# Editing a nanobody against a bacterial PIN domain nuclease

The target is the PIN domain nuclease of a bacterial toxin-antitoxin system.

Target sequence: MRLLLDTHVLLWWLDGDTRLTGEATEAIATAELAVVSAASCWEIGIKQAIGKLSGPADVEAEIADNGFTPLSISAGHALAAARLPDHHRDPFDRMLIAQGIAEGLTVVTRDPRFAEYGVPLLTT

Starting nanobody, numbered sequentially along the chain: EVQLVESGGGLVQAGESLRLSCAASGSIDKIAVMGWYRQPPGKQREGVAAILSNGEAVYAESVKGRFAISKANAKNTVYLQMNSLRPEDTAVYYCKVRVHGGQYWGQGTQVTVSS

A model of the two together, with the target as the first chain:
Amino acid sequence: MRLLLDTHVLLWWLDGDTRLTGEATEAIATAELAVVSAASCWEIGIKQAIGKLSGPADVEAEIADNGFTPLSISAGHALAAARLPDHHRDPFDRMLIAQGIAEGLTVVTRDPRFAEYGVPLLTT
Amino acid sequence: EVQLVESGGGLVQAGESLRLSCAASGSIDKIAVMGWYRQPPGKQREGVAAILSNGEAVYAESVKGRFAISKANAKNTVYLQMNSLRPEDTAVYYCKVRVHGGQYWGQGTQVTVSS
Repeated sequence: MRLLLDTHVLLWWLDGDTRLTGEATEAIATAELAVVSAASCWEIGIKQAIGKLSGPADVEAEIADNGFTPLSISAGHALAAARLPDHHRDPFDRMLIAQGIAEGLTVVTRDPRFAEYGVPLLTT
Repeated sequence: EVQLVESGGGLVQAGESLRLSCAASGSIDKIAVMGWYRQPPGKQREGVAAILSNGEAVYAESVKGRFAISKANAKNTVYLQMNSLRPEDTAVYYCKVRVHGGQYWGQGTQVTVSS
């Protein structure tokens, strides 16, 4: 499988958090490709700057240490995210949805609202 | 650079066991995940089992209860104990490691299970 991790799934993986289900853990561990978006890095950085997350000291190093593939935000990703129907308002989640569709990735998330966009999902 | 060497493949009869080994060598800093994959004849490569840095093991549904993954951290070696082998387990078995900055694959070892 070729996976795109949402921001919470990435953090749960890094922390060994049991909120990540056994099915999701197996899928991430055995995926041919596990991708982390720059959108998740941005969301983590904002939450750390405003004191809402103590999180990883160096998110880029954690992505590399875990052998995950970083994904940049392209102009095409940005325009697709902006043009999504208004089922979900979170701009970071909208970017992940747009990237999942554009890059042919299965999004790993707990949020059922992703399903409203028809993006392939692995629910945790 | 990291190099992976698999061993332990072969031809066996259904119901028998094999133990695969994969030794990692080279510039190894951190290993996040060690895993086994297989490519059956004419099919796509699929995940079989993986072991995380914290020792947690995960398995594909098709092998649960029959296969066991383990590691020897001091030797950077991962093992796959394959019990109760079936003809559908016939494949080239690959080990893979996720390390800082990337992932590396072994060359593969053939496992053939005859009925």

Every structure and outcome here is a computed prediction about the interface, not a laboratory measurement.

## V to Y at position 33, R to I at 98, Q to Y at 103

Problem. In the starting nanobody, the first parent, V33 in CDR1 rests against target W13 and A29. In CDR3, R98 hydrogen-bonds to the backbone of target I28 and A31 and touches target N66 and G67, while Q103 bonds to the backbone of target E32. Would Y33, I98 and Y103 together help or hurt the interaction?

Solution. They are predicted to hurt it badly, and the parent stays. The candidate cannot be placed reliably on the target. Lost hydrogen bonds and crowding are both plausible causes, but no single edit can be blamed.

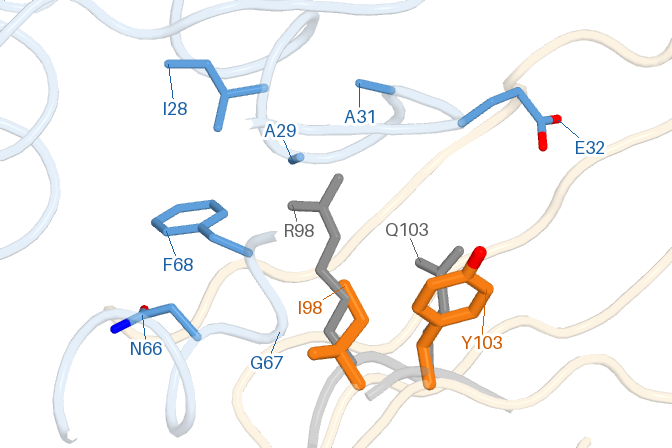
R to I at 98 and Q to Y at 103 on the parent's pose, with old side chains gray, new ones orange and target residues, including I28, A31 and E32, blue. These views use one predicted model apiece and draw its polar contacts as dashes; the text goes by what most predictions agree on, which may be fewer bonds.

## K to L at position 96

Problem. The binder's K96, in CDR3, hydrogen-bonds to the backbone of target A31. Does L here confer improved recognition of the target?

Solution. Yes, predicted recognition improves greatly, and this candidate becomes the parent. L96 sits against target T30, which loses its contacts with binder Y37. The backbone of binder V48 gains a hydrogen bond to target E26, and binder V58 reaches target T25. Burying a charge is costly, so a nonpolar side chain probably suits this spot better and may let the interface settle differently.

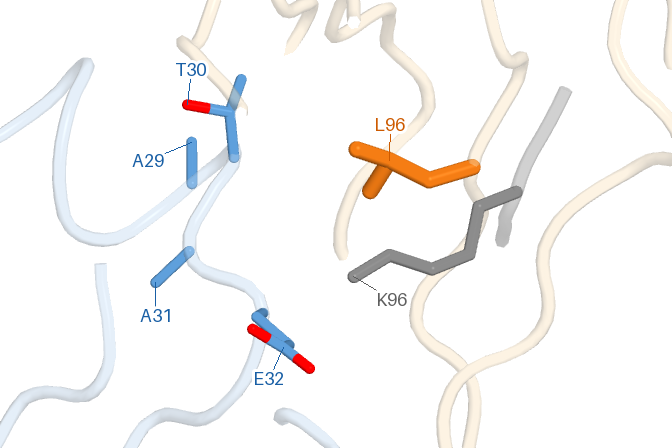
K to L at position 96, with target A29, T30, A31 and E32.

## H to I at position 100

Problem. H100 in the binder's CDR3 lies against target A64 and D65 and hydrogen-bonds to the latter. Does changing it to I do anything to binding at all?

Solution. Yes, it sharply weakens predicted binding, and the edit is dropped. No dependable binding arrangement emerges. The side chain of I cannot hydrogen-bond, so the acidic target D65 probably loses a useful partner.

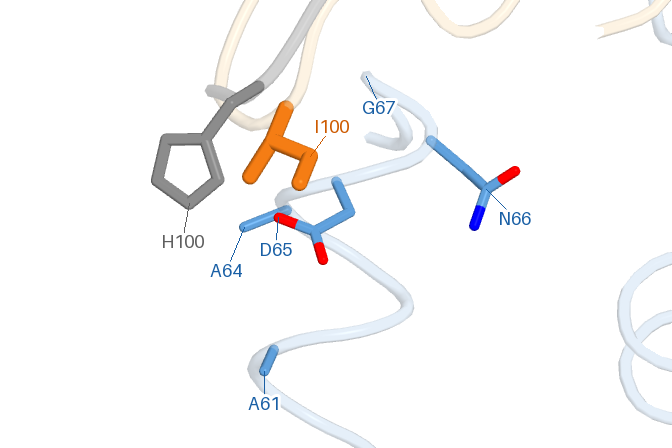
H to I at position 100 on the parent's pose, near target A64 and D65.

## M to Q at position 34

Problem. M34 in the binder's CDR1 makes no lasting contact with the target. Does Q in its place weaken binding?

Solution. No, predicted binding looks unaffected, and the parent keeps M34. Q34 does not engage the target either. This side chain usually points into a nanobody's core, which may explain why the interface is indifferent.

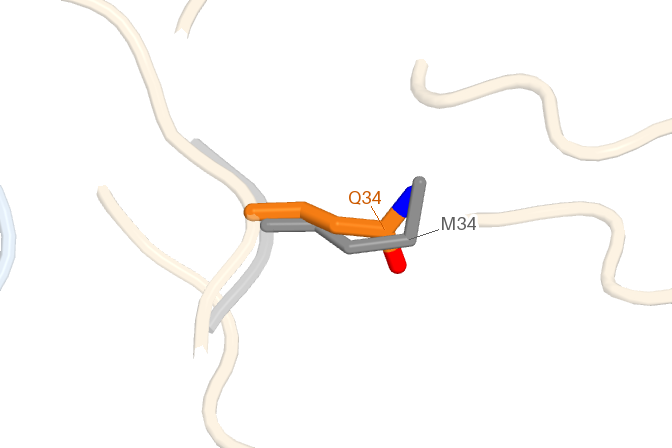
M to Q at position 34, with no target residue close enough to draw.

## A to S at position 32, V to F at 58, Q to I at 103

Problem. Binder A32 in CDR1 touches target N66, V58 in CDR2 meets target T25 and E26, and Q103 in CDR3 bonds to the backbone of target E32. Would S32, F58 and I103 help or hurt the interaction?

Solution. They hurt the modelled interaction severely, so none is kept. The candidate has no trustworthy position on the target. I103 cannot form a side-chain hydrogen bond, and S32 or F58 may fit poorly, but these effects cannot be separated.

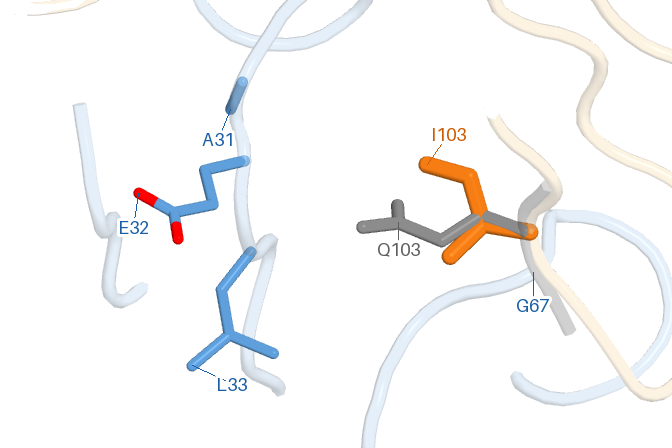
Q to I at position 103 on the parent's pose, near target A31, E32 and L33.

## D to T at position 29, M to Q at 34, Y to F at 59

Problem. The binder's D29 and M34, in CDR1, have no consistent target contact, and Y59 in CDR2 only grazes target E26. Do T29, Q34 and F59 confer improved recognition?

Solution. No, predicted recognition is about the same, and the parent stands. T29 and Q34 remain unengaged, and F59 still brushes target E26. The hydroxyl of Y59 appears to contribute little.

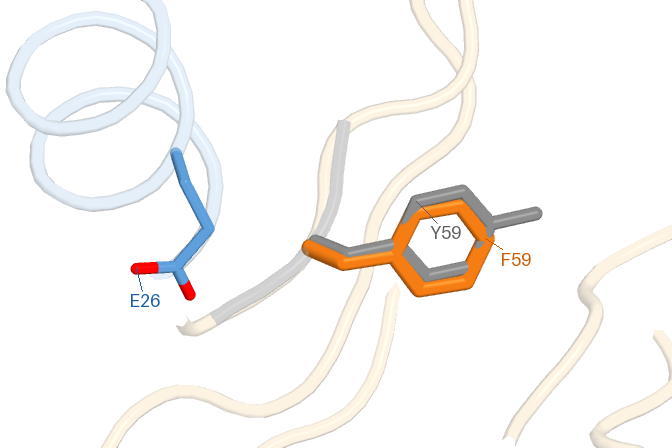
Y to F at position 59, beside target E26.

## V to Y at position 99

Problem. V99 in the binder's CDR3 lightly touches target A64, D65, N66 and G67. Does Y here do anything to binding at all?

Solution. Yes, binding is expected to be much weaker, so V99 stays. Y99 still skims target A64, D65 and G67, though no longer N66. That small change does not explain the loss; perhaps the large ring disturbs the loop that positions binder R98 and H100.

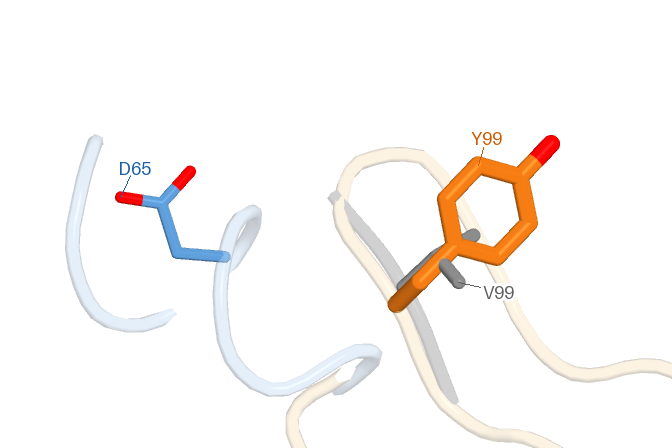
V to Y at position 99, beside target D65.

## D to T at position 29

Problem. Binder D29 has no regular partner on the target. Does T at this CDR1 position, on its own, weaken binding?

Solution. No, computed binding is essentially unchanged, and the edit is not carried forward. T29 also finds no partner, which probably explains why removing the charge matters little. Binder R98 gains a hydrogen bond to the backbone of target G67, without evident benefit.

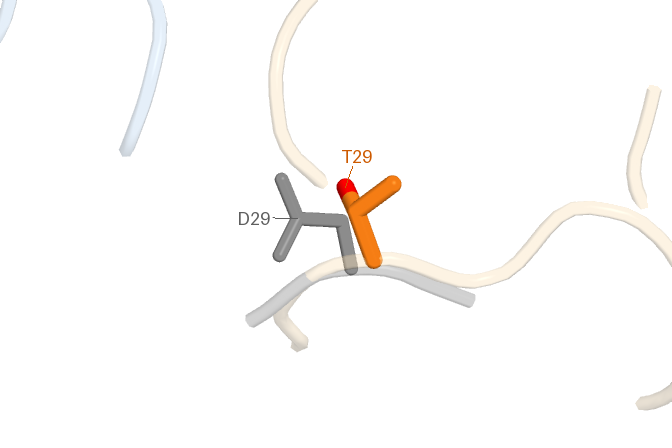
D to T at position 29, with no target residue near enough to show.

## A to M at position 50, Y to N at 59, R to K at 98

Problem. In the binder's CDR2, A50 grazes target A29 and T30, and Y59 grazes target E26. In CDR3, R98 bonds to the backbone of target I28 and A31. Would M50, N59 and K98 help or hurt?

Solution. The prediction is that they hurt a great deal, and the parent is retained. No convincing complex forms. K keeps the positive charge but lacks the broad guanidinium group with which R bridges backbone carbonyls. That may matter, though the other edits could also be responsible.

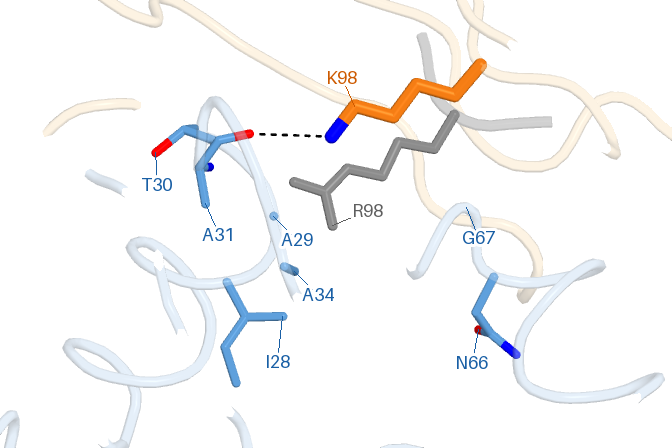
R to K at position 98, with target I28, A31, N66 and G67.

## A to F at position 32

Problem. The methyl group of binder A32, in CDR1, sits against target N66. Does F here confer improved recognition?

Solution. No, predicted recognition becomes far worse, and A32 stays. The binder's placement is now uncertain. The space beside target N66 is probably too tight for an aromatic ring.

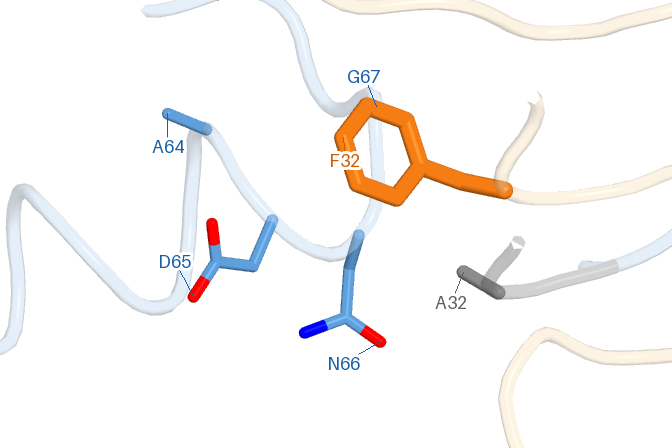
A to F at position 32, with target A64, D65, N66 and G67.

## R to Y at position 98

Problem. Binder R98 reaches from CDR3 to donate hydrogen bonds to the backbone of target I28 and A31. Does Y alone do anything to binding?

Solution. Yes, it greatly weakens modelled binding and is discarded. The candidate finds no well-defined site. A rigid ring ending in a hydroxyl probably cannot replace a flexible, multiple hydrogen-bond donor among the carbonyls where the target helix ends.

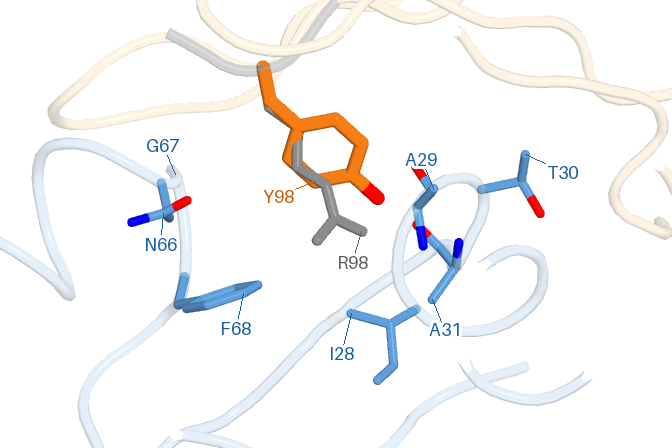
R to Y at position 98 on the parent's pose, near target I28, A31 and G67.

## A to V at position 32

Problem. Binder A32 contacts target N66, and V would make this CDR1 side chain modestly larger while keeping it nonpolar. Does the edit weaken binding?

Solution. Yes, predicted binding falls steeply, and the parent is unchanged. No reliable contacts can be assigned. With both V and F faring badly, the likely lesson is that even a little branched bulk is too much here.

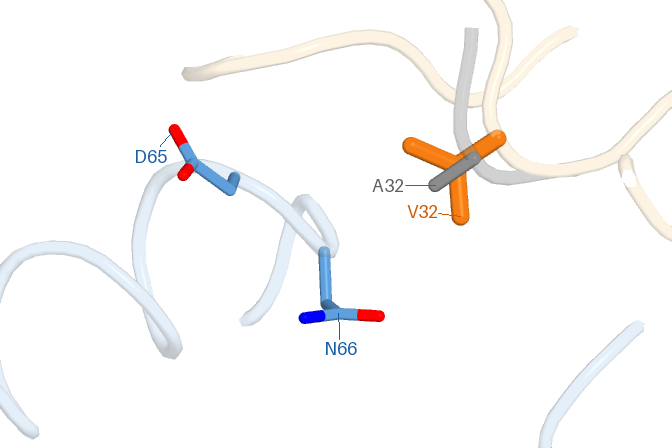
A to V at position 32, beside target D65 and N66.

## L to Y at position 52, V to I at 58, R to M at 98

Problem. In the binder's CDR2, L52 leans on target W13 and V58 on target T25 and E26. Binder R98 holds the backbone of target I28 and A31. Would Y52, I58 and M98 help or hurt the interaction?

Solution. They are expected to hurt it heavily, and all are dropped. The complex cannot be modelled with confidence. M is long but lacks the donor groups of R, a possible cause that cannot be disentangled from the added bulk in CDR2.

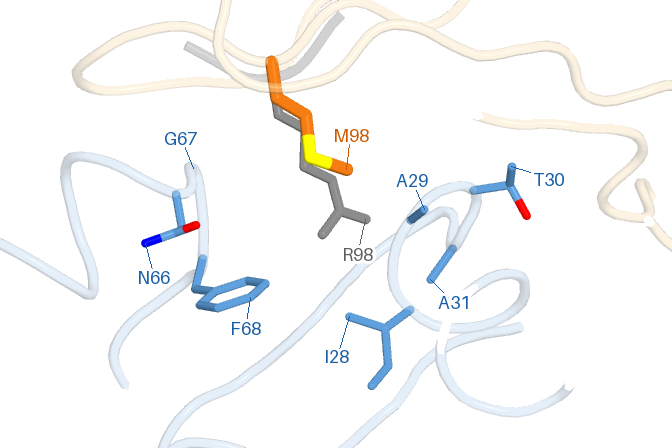
R to M at position 98 on the parent's pose, near target I28, A31 and G67.

## Y to L at position 59

Problem. Binder Y59, in CDR2, makes only glancing contact with target E26. Does L confer improved recognition?

Solution. No, computed recognition hardly moves, and the parent keeps Y59. L59 touches target E26 just as faintly, suggesting that this peripheral position does not need an aromatic ring.

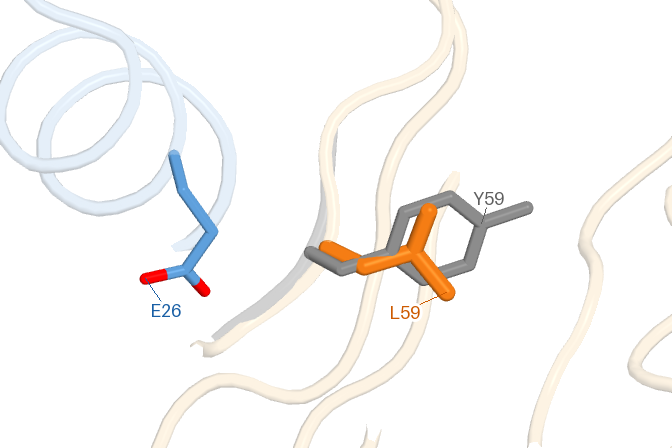
Y to L at position 59, beside target E26.

## L to Y at position 52

Problem. Binder L52, in CDR2, makes a hydrophobic contact with target W13. Does Y by itself do anything to binding at all?

Solution. Yes, predicted binding is far weaker, so L52 stays. The candidate lacks a credible docking position. A compact aliphatic side chain presumably fits against target W13 in a way that the longer, more polar Y cannot.

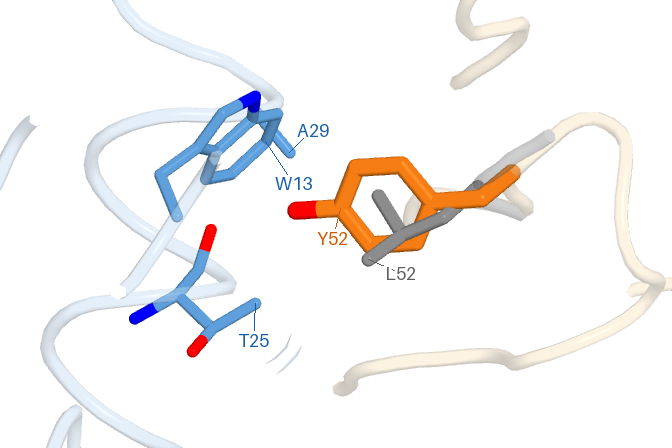
L to Y at position 52 on the parent's pose, near target W13, T25 and A29.

## D to T at position 29, E to L at 56, Y to F at 59

Problem. Neither binder D29 in CDR1 nor E56 in CDR2 contacts the target steadily, and binder Y59 just brushes target E26. Do T29, L56 and F59 weaken binding?

Solution. No, they strengthen predicted binding, and all are carried forward. T29 stays unengaged, L56 lightly touches target T25, and F59 still grazes target E26. Binder L52 now also meets target T25, while binder R98 and the backbone of V99 gain hydrogen bonds to the backbone of target G67.

The edits at 29 and 59 appear in earlier neutral candidates, which hints at a role for L56, perhaps through removing a negative charge near an acidic helix. It is never tested alone, however, so the credit belongs to the combination.

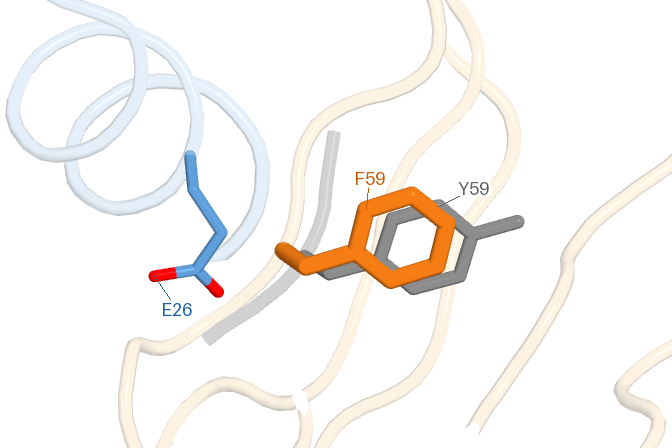
Y to F at position 59, shown with target E26.

## What this target wants from a binder

The last candidate is the best overall, with predicted binding far better than the start. It carries D to T at position 29, E to L at 56, Y to F at 59 and K to L at 96.

Final sequence: EVQLVESGGGLVQAGESLRLSCAASGSITKIAVMGWYRQPPGKQREGVAAILSNGLAVFAESVKGRFAISKANAKNTVYLQMNSLRPEDTAVYYCLVRVHGGQYWGQGTQVTVSS

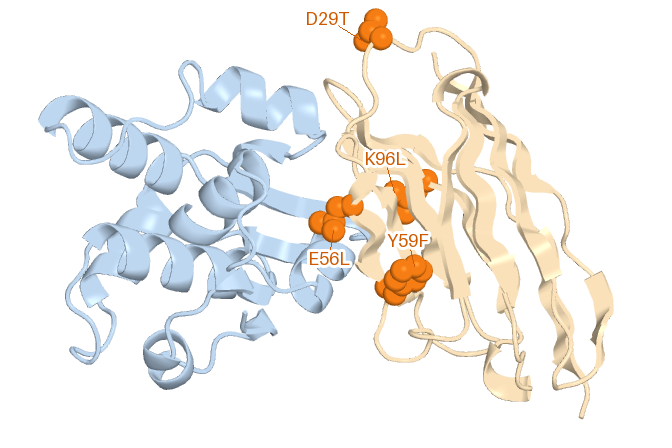
The whole final complex, with the target pale blue, the binder pale orange and side chains that differ from the start as orange spheres.

The predictions favor a CDR3 that hydrogen-bonds to exposed target backbone. Binder R98 reaches the backbone of target I28, A29, A31 and G67, and binder H100 bonds to target D65; each suffers badly from the one replacement tried alone. Binder V99, G101 and Q103 add bonds to the backbone of target G67, A64 and E32, respectively.

Against the target's helices, the predictions favor small or medium nonpolar side chains: A32 on target N66, L52 on target W13 and T25, and L96 on target T30, the clearest single gain. Binder V33 and V58 extend this surface, though neither is edited in isolation. Binder positions 29, 34 and 59 have more latitude.

The changes to avoid, on these predictions, are V or F at 32, Y at 52 or 99, a return to charged K at 96, and loss of the hydrogen-bonding groups of R98 and H100.